# Shaping a Minibinder Against a PTS System IIA Component

The target, a PTS system IIA component from Leptospiraceae: MNQLLEILDPKNIIFDFKASTKEDAIRKMISHMVATQTLDAVHEEETVSSLMNREKSMSTGIGSGVAIPHCSVHYVNELKCAMAISPNGIDFDALDHGLVQIFIMLIVPKNKFQDHIKTLALIAKTLNIPEEREKLIKAKNFEEIQKAFLSKS

The starting design, a helical minibinder of 93 residues: SLMKDLIIVLGRFAIHIEFVLRGNGLEGKLDEIFSIFKKEAKRIQNDPNYSVKDLRDFTKYIVDKLIKEHPELKDALDEVYDIVMGLLDDVEN

This is the structural model for those sequences.
């Protein structure tokens, strides 16, 4: 069972994602989650600030075109997830100094990080496979995203 | 490439450790831990002979260090260790 697909609402997948800076990327993804009513608009600026503060500690651009921006907040009661795909890549200050093409953003309820370790492990397994990263980068719709996560076995 | 694969594993390892520490009220440890991870990322990038074994050794070092400092986290940290070793097995295969 693919637990990422259970938490990833198709409306929170951004195809052909474009952004000029790390902060612009984070802000655009949060603005999208507000537009889909996944995140309340009153929390938009606080959530952007929380993500930017986390990025200052150690970039979540973990290499090979992947970033996993995340923060904990007190105003959600369940994990919120967004995905963005930027085929041309965005400068996200990645650890390998490469551009980032796949963003998986996690807004975690405060004190619930332990509950989501398995979800993180599944994301890590899928994104560790070069062919699966390529499938995600080329995906044009939700069905193609599903195929990438289901085909790894 | 091996360097790219090892960087993604290191980054995944760092985030898994972060989730354990934050889930147990140990956010105050993160600055130190991330500093150690950043140094290892530089080693991967700057040492052309850096190997999967080196990252296995680093993983063991971090997990053993944290278990020694926080024995109550042993089960959670052993789980992270198994996850990271699985990722490294995938890199070698």
């Amino acid at each position: 069972m693919n637990q990422l697909l259970e938490i990833l609402d198709p409306k929170n997948i951004i195809f052909d994602f474009k952004a000029s800076t790390k902060e612009d990327a984070i802000r655009k993804m949060i603005s999208h989650m507000v537009a889909t009513q996944t995140l309340d608009a009153v929390h938009e600026e606080e959530t952007v600030s929380s993500l930017m503060n986390r990025e200052k500690s150690m970039s979540t651009g973990i290499g090979s075109g992947v970033a996993i921006p995340h923060c904990s907040v007190h105003y959600v009661n369940e994990l919120k997830c967004a995905m963005a795909i930027s085929p041309n890549g965005i400068d996200f200050d990645a650890l390998d100094h490469g551009l980032v093409q796949i963003f998986i953003m996690l807004i975690v309820p405060k004190n619930k990080f332990q509950d989501h370790i398995k979800t993180l492990a599944l994301i890590a397994k899928t994104l560790n496979i070069p062919e699966e990263r390529e499938k995600l980068i080329k995906a044009k719709n939700f069905e193609e995203i599903q195929k990438a996560f289901l085909s790894k076995s | 490439s091996l360097m790219k694969d090892l960087i993604i594993v290191l980054g995944r390892f760092a985030i898994h450790i972060e989730f354990v520490l934050r889930g147990n009220g140990l956010e105050g440890k993160l600055d130190e831990i991330f500093s150690i991870f950043k140094k290892e990322a530089k080693r991967i990038q700057n040492d052309p002979n850096y190997s999967v074994k080196d990252l296995r050794d680093f993983t063991k070092y971090i997990v053993d260090k944290l278990i020694k400092e926080h024995p109550e986290l042993k089960d959670a940290l052993d789980e992270v260790y198994d996850i990271v070793m699985g990722l490294l097995d995938d890199v070698e295969n």

Binder helix 1 lies across a site that includes the target's helical residues Arg54, Phe113, Ile117, Leu120 and Ala124, its strand residue His70, and its loop residues Met58 and Ile62. Binder helix 2 meets target Met58 and Leu95, while helix 4 reaches target Ala121.

All structures and binding effects described here are computed rather than measured. Each round mutates the current lead, the best design so far, beginning with the starting sequence.

## Helix 1 and the end of helix 4

Round 1 introduces D90E, and the binder is predicted to bind the target as before. Binder Asp90, in helix 4, only grazes target Lys125 and Asn128. The longer glutamate keeps the charge and grazes Lys125 alone. The mutation is not kept.

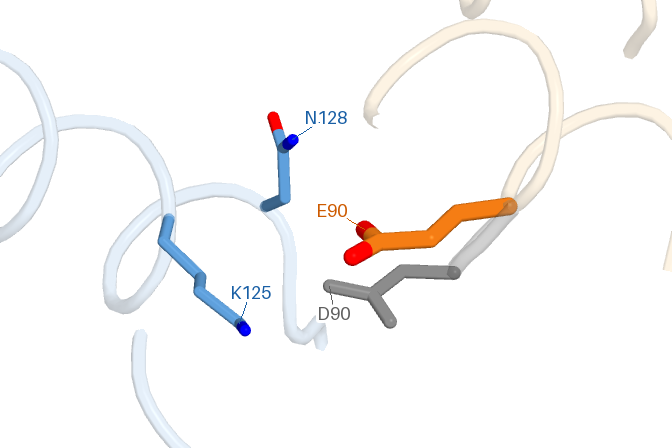
D90E is shown with target Lys125 and Asn128, with the old side chain in gray, the new one in orange and target residues in blue. Throughout, dashed lines are the polar contacts of just the one model drawn; the discussion ignores those that don't recur across predictions.

In round 2, the predicted effect of V9E on binding is neutral. Binder Val9, in helix 1, has no steady partner on the target, whereas glutamate forms a hydrogen bond to target Asn128. That bond may only repay the cost of taking both groups out of water. Valine stays.

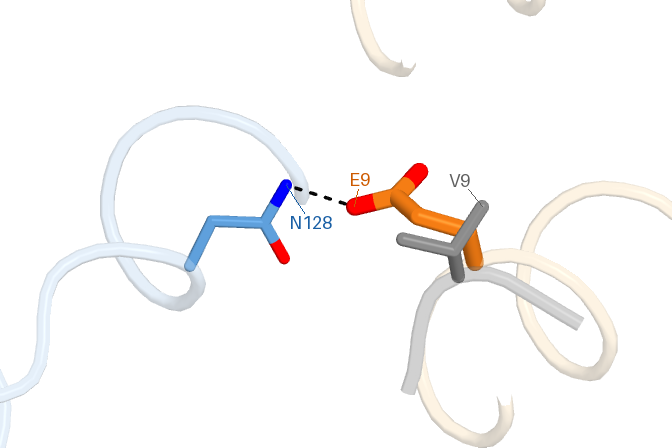
V9E is shown with target Asn128.

As for K4Q in round 3, the binder is expected to bind about as well as before. Binder Lys4, early in helix 1, brushes target Ser64 and Asp96, and glutamine brushes only Asp96. The positive charge seems to contribute little here, and the current lead stands.

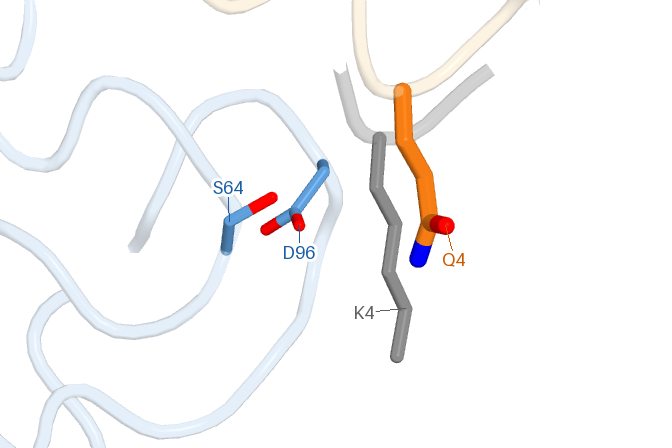
K4Q is shown with target Ser64 and Asp96.

Relative to the current lead, F19V in round 4 is predicted to bind about the same. Binder Phe19, in helix 1, rests against target His70, Phe113, Ile117 and Leu120, while the smaller valine reaches only the last two. Other contacts rearrange: binder Ile15, for example, trades target His70 for Ile62, and the backbone of binder Gly23 gains a hydrogen bond to target Gln114. Such gains may offset the missing ring. Phenylalanine is retained.

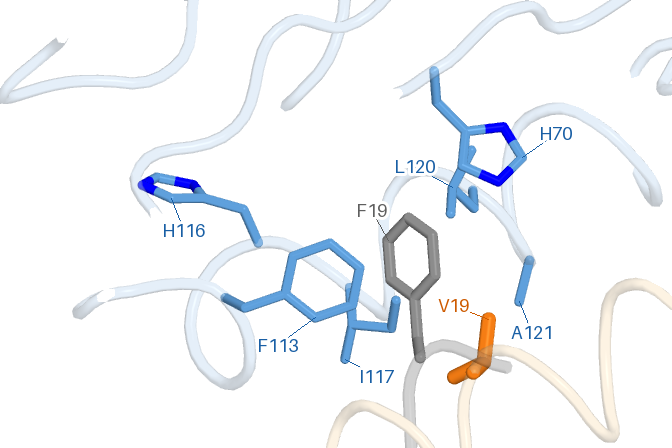
F19V is shown with target His70, Phe113, Ile117 and Leu120.

Round 5 brings K4H+D5T to helix 1, and the modelled binder binds about as readily as before. Binder His4 replaces lysine's glancing contact with packing and a hydrogen bond to target Asp96. Neither aspartate nor threonine at binder position 5 engages the target steadily. The pair is set aside.

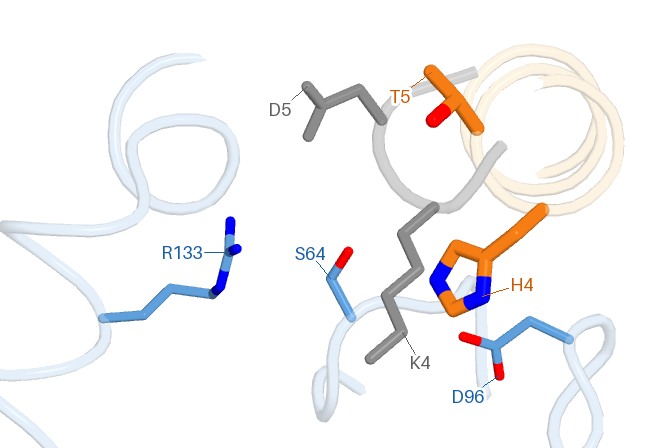
K4H+D5T is shown with target Ser64, Asp96 and Arg133.

In round 6, the computed effect of I8L on binding is favorable. Binder Ile8, in helix 1, only skims target Ile62, Gly63 and Asn128. Leucine settles against Ile62, and the two backbones form a hydrogen bond. The isomers differ in where they branch, so shape probably explains the closer fit to this target loop. I8L enters the current lead.

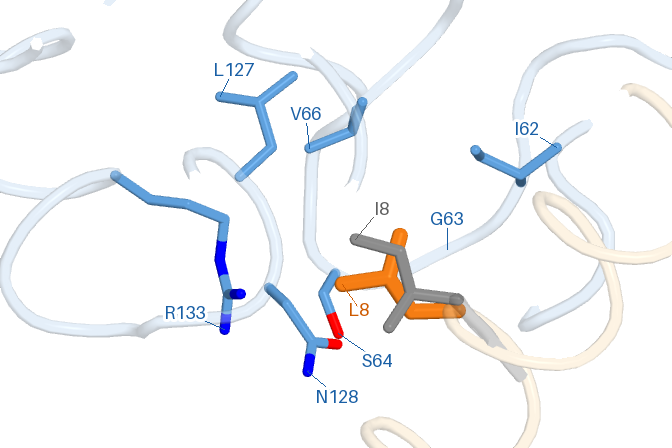
I8L is shown with target Ile62, Gly63, Ser64, Val66 and Asn128.

## The flanks of the interface

As for R22K+E79M in round 7, predicted binding ends up about where it was. At binder position 22 in helix 1, lysine, like arginine, lies against target Phe113 and holds a positive charge near target Arg54, so any repulsion presumably remains. In helix 4, binder Met79 keeps glutamate's faint contact with target Lys118 and adds another with Ile117. Binder His16 loses contact with target Ala121. Neither mutation is kept.

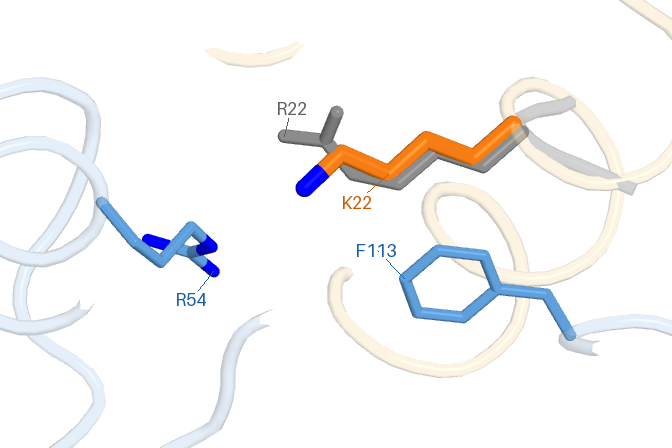
R22K is shown with target Arg54 and Phe113.

Relative to the current lead, Q45E in round 8 is expected to bind about the same. Binder Gln45, in helix 2, hydrogen-bonds to target His97 and the backbone of target Leu95. Glutamate, which lacks the amide donor, keeps only the His97 bond. The lost bond appears to matter little, and glutamine stays.

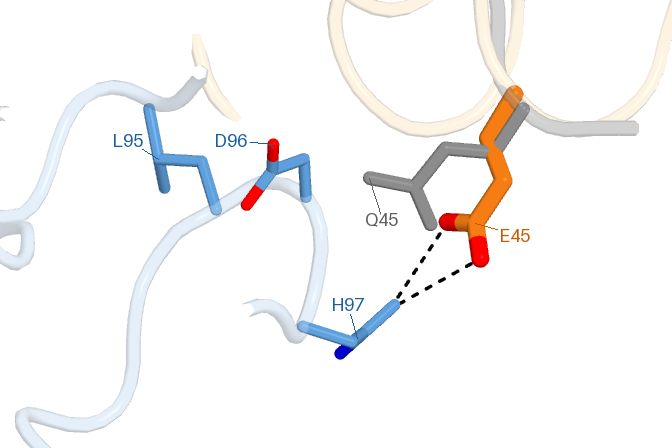
Q45E is shown with target Leu95, Asp96 and His97.

Round 9 introduces V20M, and the binder is predicted to bind as before. Binder Val20, in helix 1, makes marginal contact with target Ile117. Methionine also reaches target Gln114 but sits firmly against neither, and it is not carried forward.

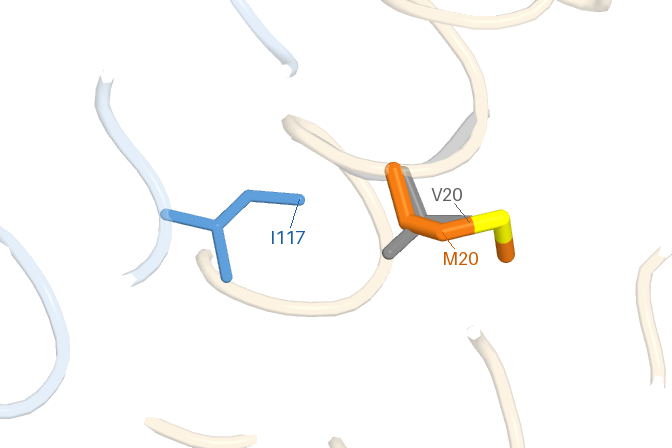
V20M is shown with target Ile117.

In round 10, the modelled effect of K4A+V91L on binding is neutral. Binder position 4 hydrogen-bonds to target Ser64 through its own backbone, which alanine can also do. In helix 4, binder Leu91 grazes target Asn128, where valine had no steady contact. Elsewhere, binder Asp5 gains a salt bridge to target Arg133 and binder Ile15 meets target Ile62, while binder Gln45 loses its bond to target His97. The current lead is unchanged.

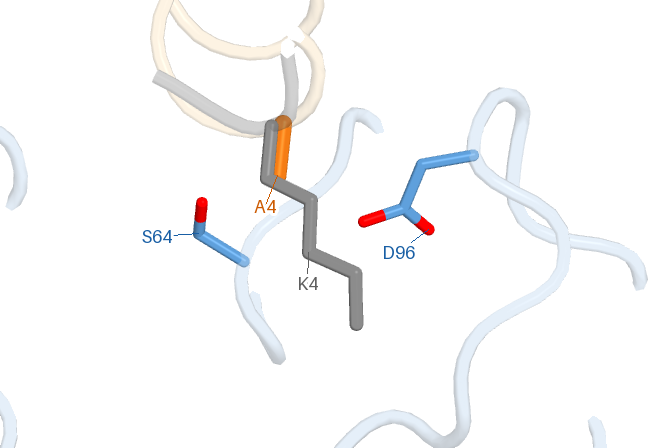
K4A is shown with target Ser64 and Asp96.

As for L87H in round 11, the binder is computed to bind about as well as before. Binder Leu87, in helix 4, leans on target Asn128. Histidine preserves that contact and adds a hydrogen bond from its backbone. This polar neighbor seems to accept either side chain, and leucine stays.

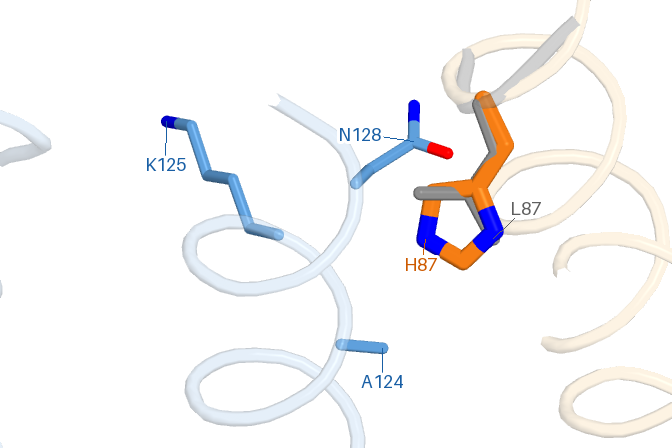
L87H is shown with target Ala124, Lys125 and Asn128.

## The central face of helix 1 and its neighbors

Relative to the current lead, I15Y+E18W in round 12 is predicted to bind far worse. Binder Tyr15 meets target His70 and Leu120, as isoleucine did. Binder Trp18 lies against target Arg54, His70 and Cys71, but forfeits glutamate's salt bridge to Arg54 and hydrogen bond to His70. Binder Leu87 also loses contact with target Asn128. The lost polar bonds and the added bulk on helix 1 are both plausible causes, and the blame cannot be assigned to either mutation alone. Both are discarded.

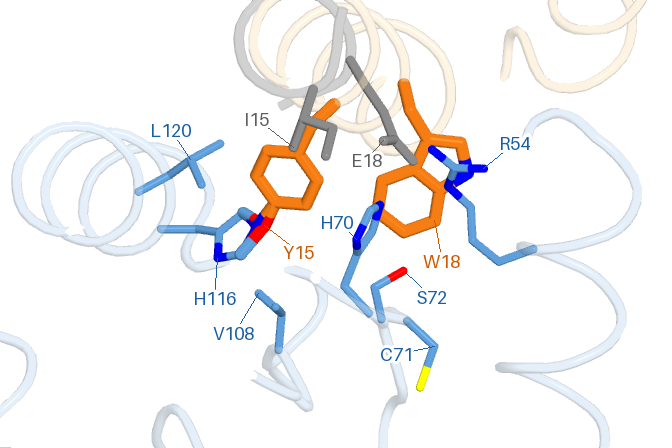
I15Y+E18W is shown with target Arg54, His70, Cys71 and Leu120.

Round 13 introduces H16F+A41L, and the binder is now predicted to bind more readily. In helix 1, binder His16 contacts target Leu120 and Ala121, and phenylalanine extends that coverage to Ile117 and Ala124. In helix 2, binder Leu41 reaches target Leu95, where alanine had no steady partner, although binder Gln45 loses its bond to target His97. Both mutations add nonpolar contact, so either or both may account for the gain. They join I8L in the current lead.

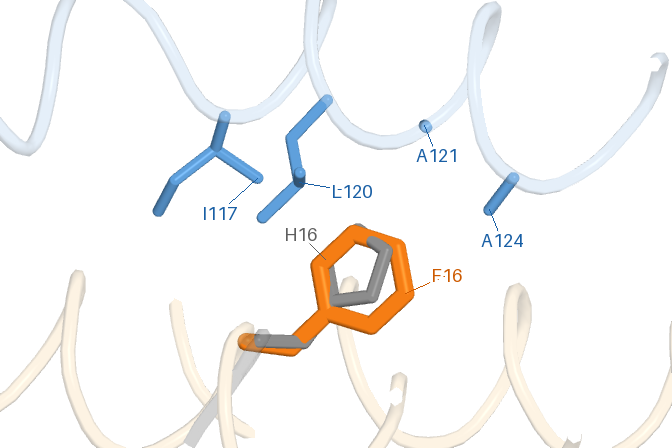
H16F is shown with target Ile117, Leu120, Ala121 and Ala124.

In round 14, the computed effect of F19E on binding is strongly detrimental. Of the ring's target partners, His70, Phe113, Ile117 and Leu120, glutamate retains only Phe113. Binder Val20 gains contact with that residue as binder Arg22 loses it, and a hydrogen bond between binder Asp90 and target Asn128 disappears. Placing a charge against this largely hydrophobic patch is probably costly. The mutation is rejected.

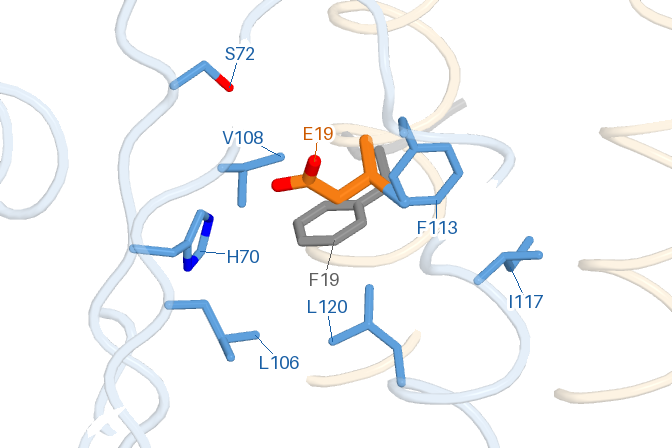
F19E is shown with target His70, Phe113, Ile117 and Leu120.

As for F19N in round 15, the modelled binder ends up binding worse. Asparagine loses target His70 but still contacts Phe113, Ile117 and Leu120, and even hydrogen-bonds to the Phe113 backbone. Binder Ile15 shifts from target Leu120 to Ile68, and binder Asp90 again loses its bond. Since valine was tolerated in the starting design, polarity is a likelier explanation than small size. Binder Phe19 stays.

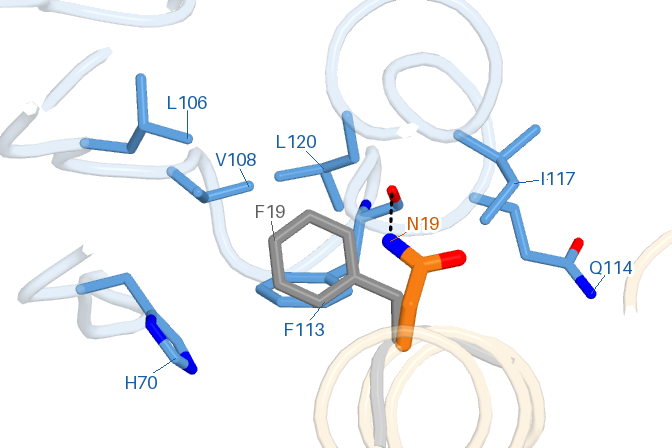
F19N is shown with target His70, Phe113, Ile117 and Leu120.

Relative to the current lead, R12F in round 16 is predicted to bind better. Binder Arg12, in helix 1, contacts target Ile62, Ala124 and Asn128, with hydrogen bonds to Asn128 and the Ala124 backbone. Phenylalanine gives up those bonds and nestles among target Ile62, Ile68, Leu120, Ile123, Ala124 and Leu127. Binder Ile15 also gains contact with target Ile62 and Ile68. This nonpolar pocket apparently suits an aromatic ring better than a charged group. The mutation is kept.

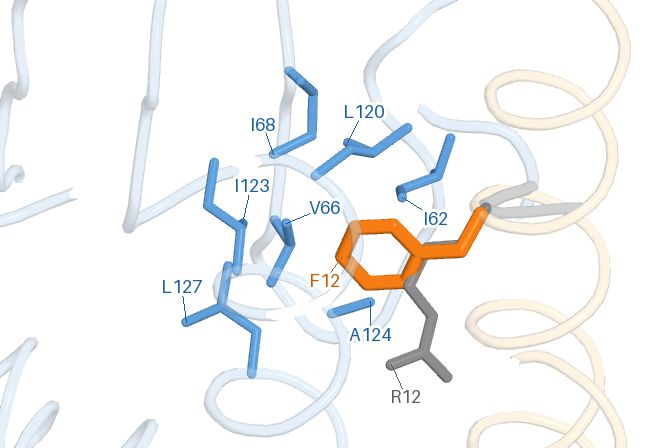
R12F is shown with target Ile62, Ile68, Leu120, Ile123, Ala124 and Leu127.

## The whole interface

The best design carries I8L+R12F+H16F+A41L. It is predicted to bind far better than the start, and its interface is modelled with confidence.

Its sequence is: SLMKDLILVLGFFAIFIEFVLRGNGLEGKLDEIFSIFKKELKRIQNDPNYSVKDLRDFTKYIVDKLIKEHPELKDALDEVYDIVMGLLDDVEN

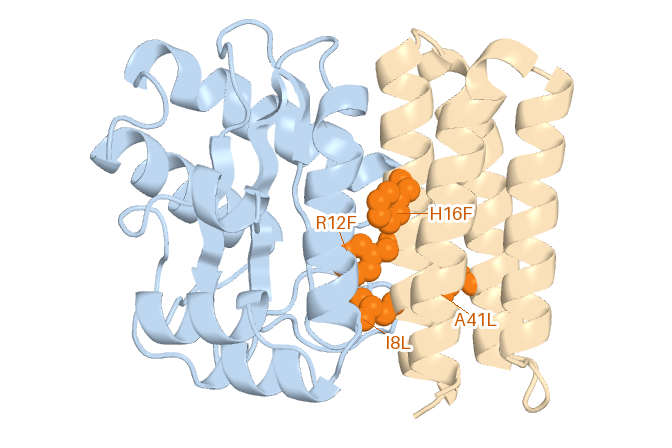
The final complex is shown with the target in pale blue, the binder in pale orange and the side chains that differ from the start as orange spheres.

Against this target, the predictions favor a hydrophobic face along binder helix 1. Leu8 fits the target's Ile62 loop, Phe12 fills the adjoining pocket, and Ile15, Phe16 and Phe19 gather around target Leu120. Binder position 19 appears to need a nonpolar side chain, though not necessarily a ring. On binder helix 2, Phe34 and Phe37 cover target Met58, and Leu41 meets target Leu95. The benefit of binder Phe16 and Leu41 is predicted only as a pair.

The predictions also favor keeping binder Ile15 together with Glu18, whose carboxylate engages target Arg54 and His70. They argue against replacing both with large aromatics, and against an acidic or polar residue at binder position 19. Extra hydrogen bonds at the rim bring little predicted benefit, whereas the favored designs fit nonpolar side chains closely to the target's nonpolar surfaces.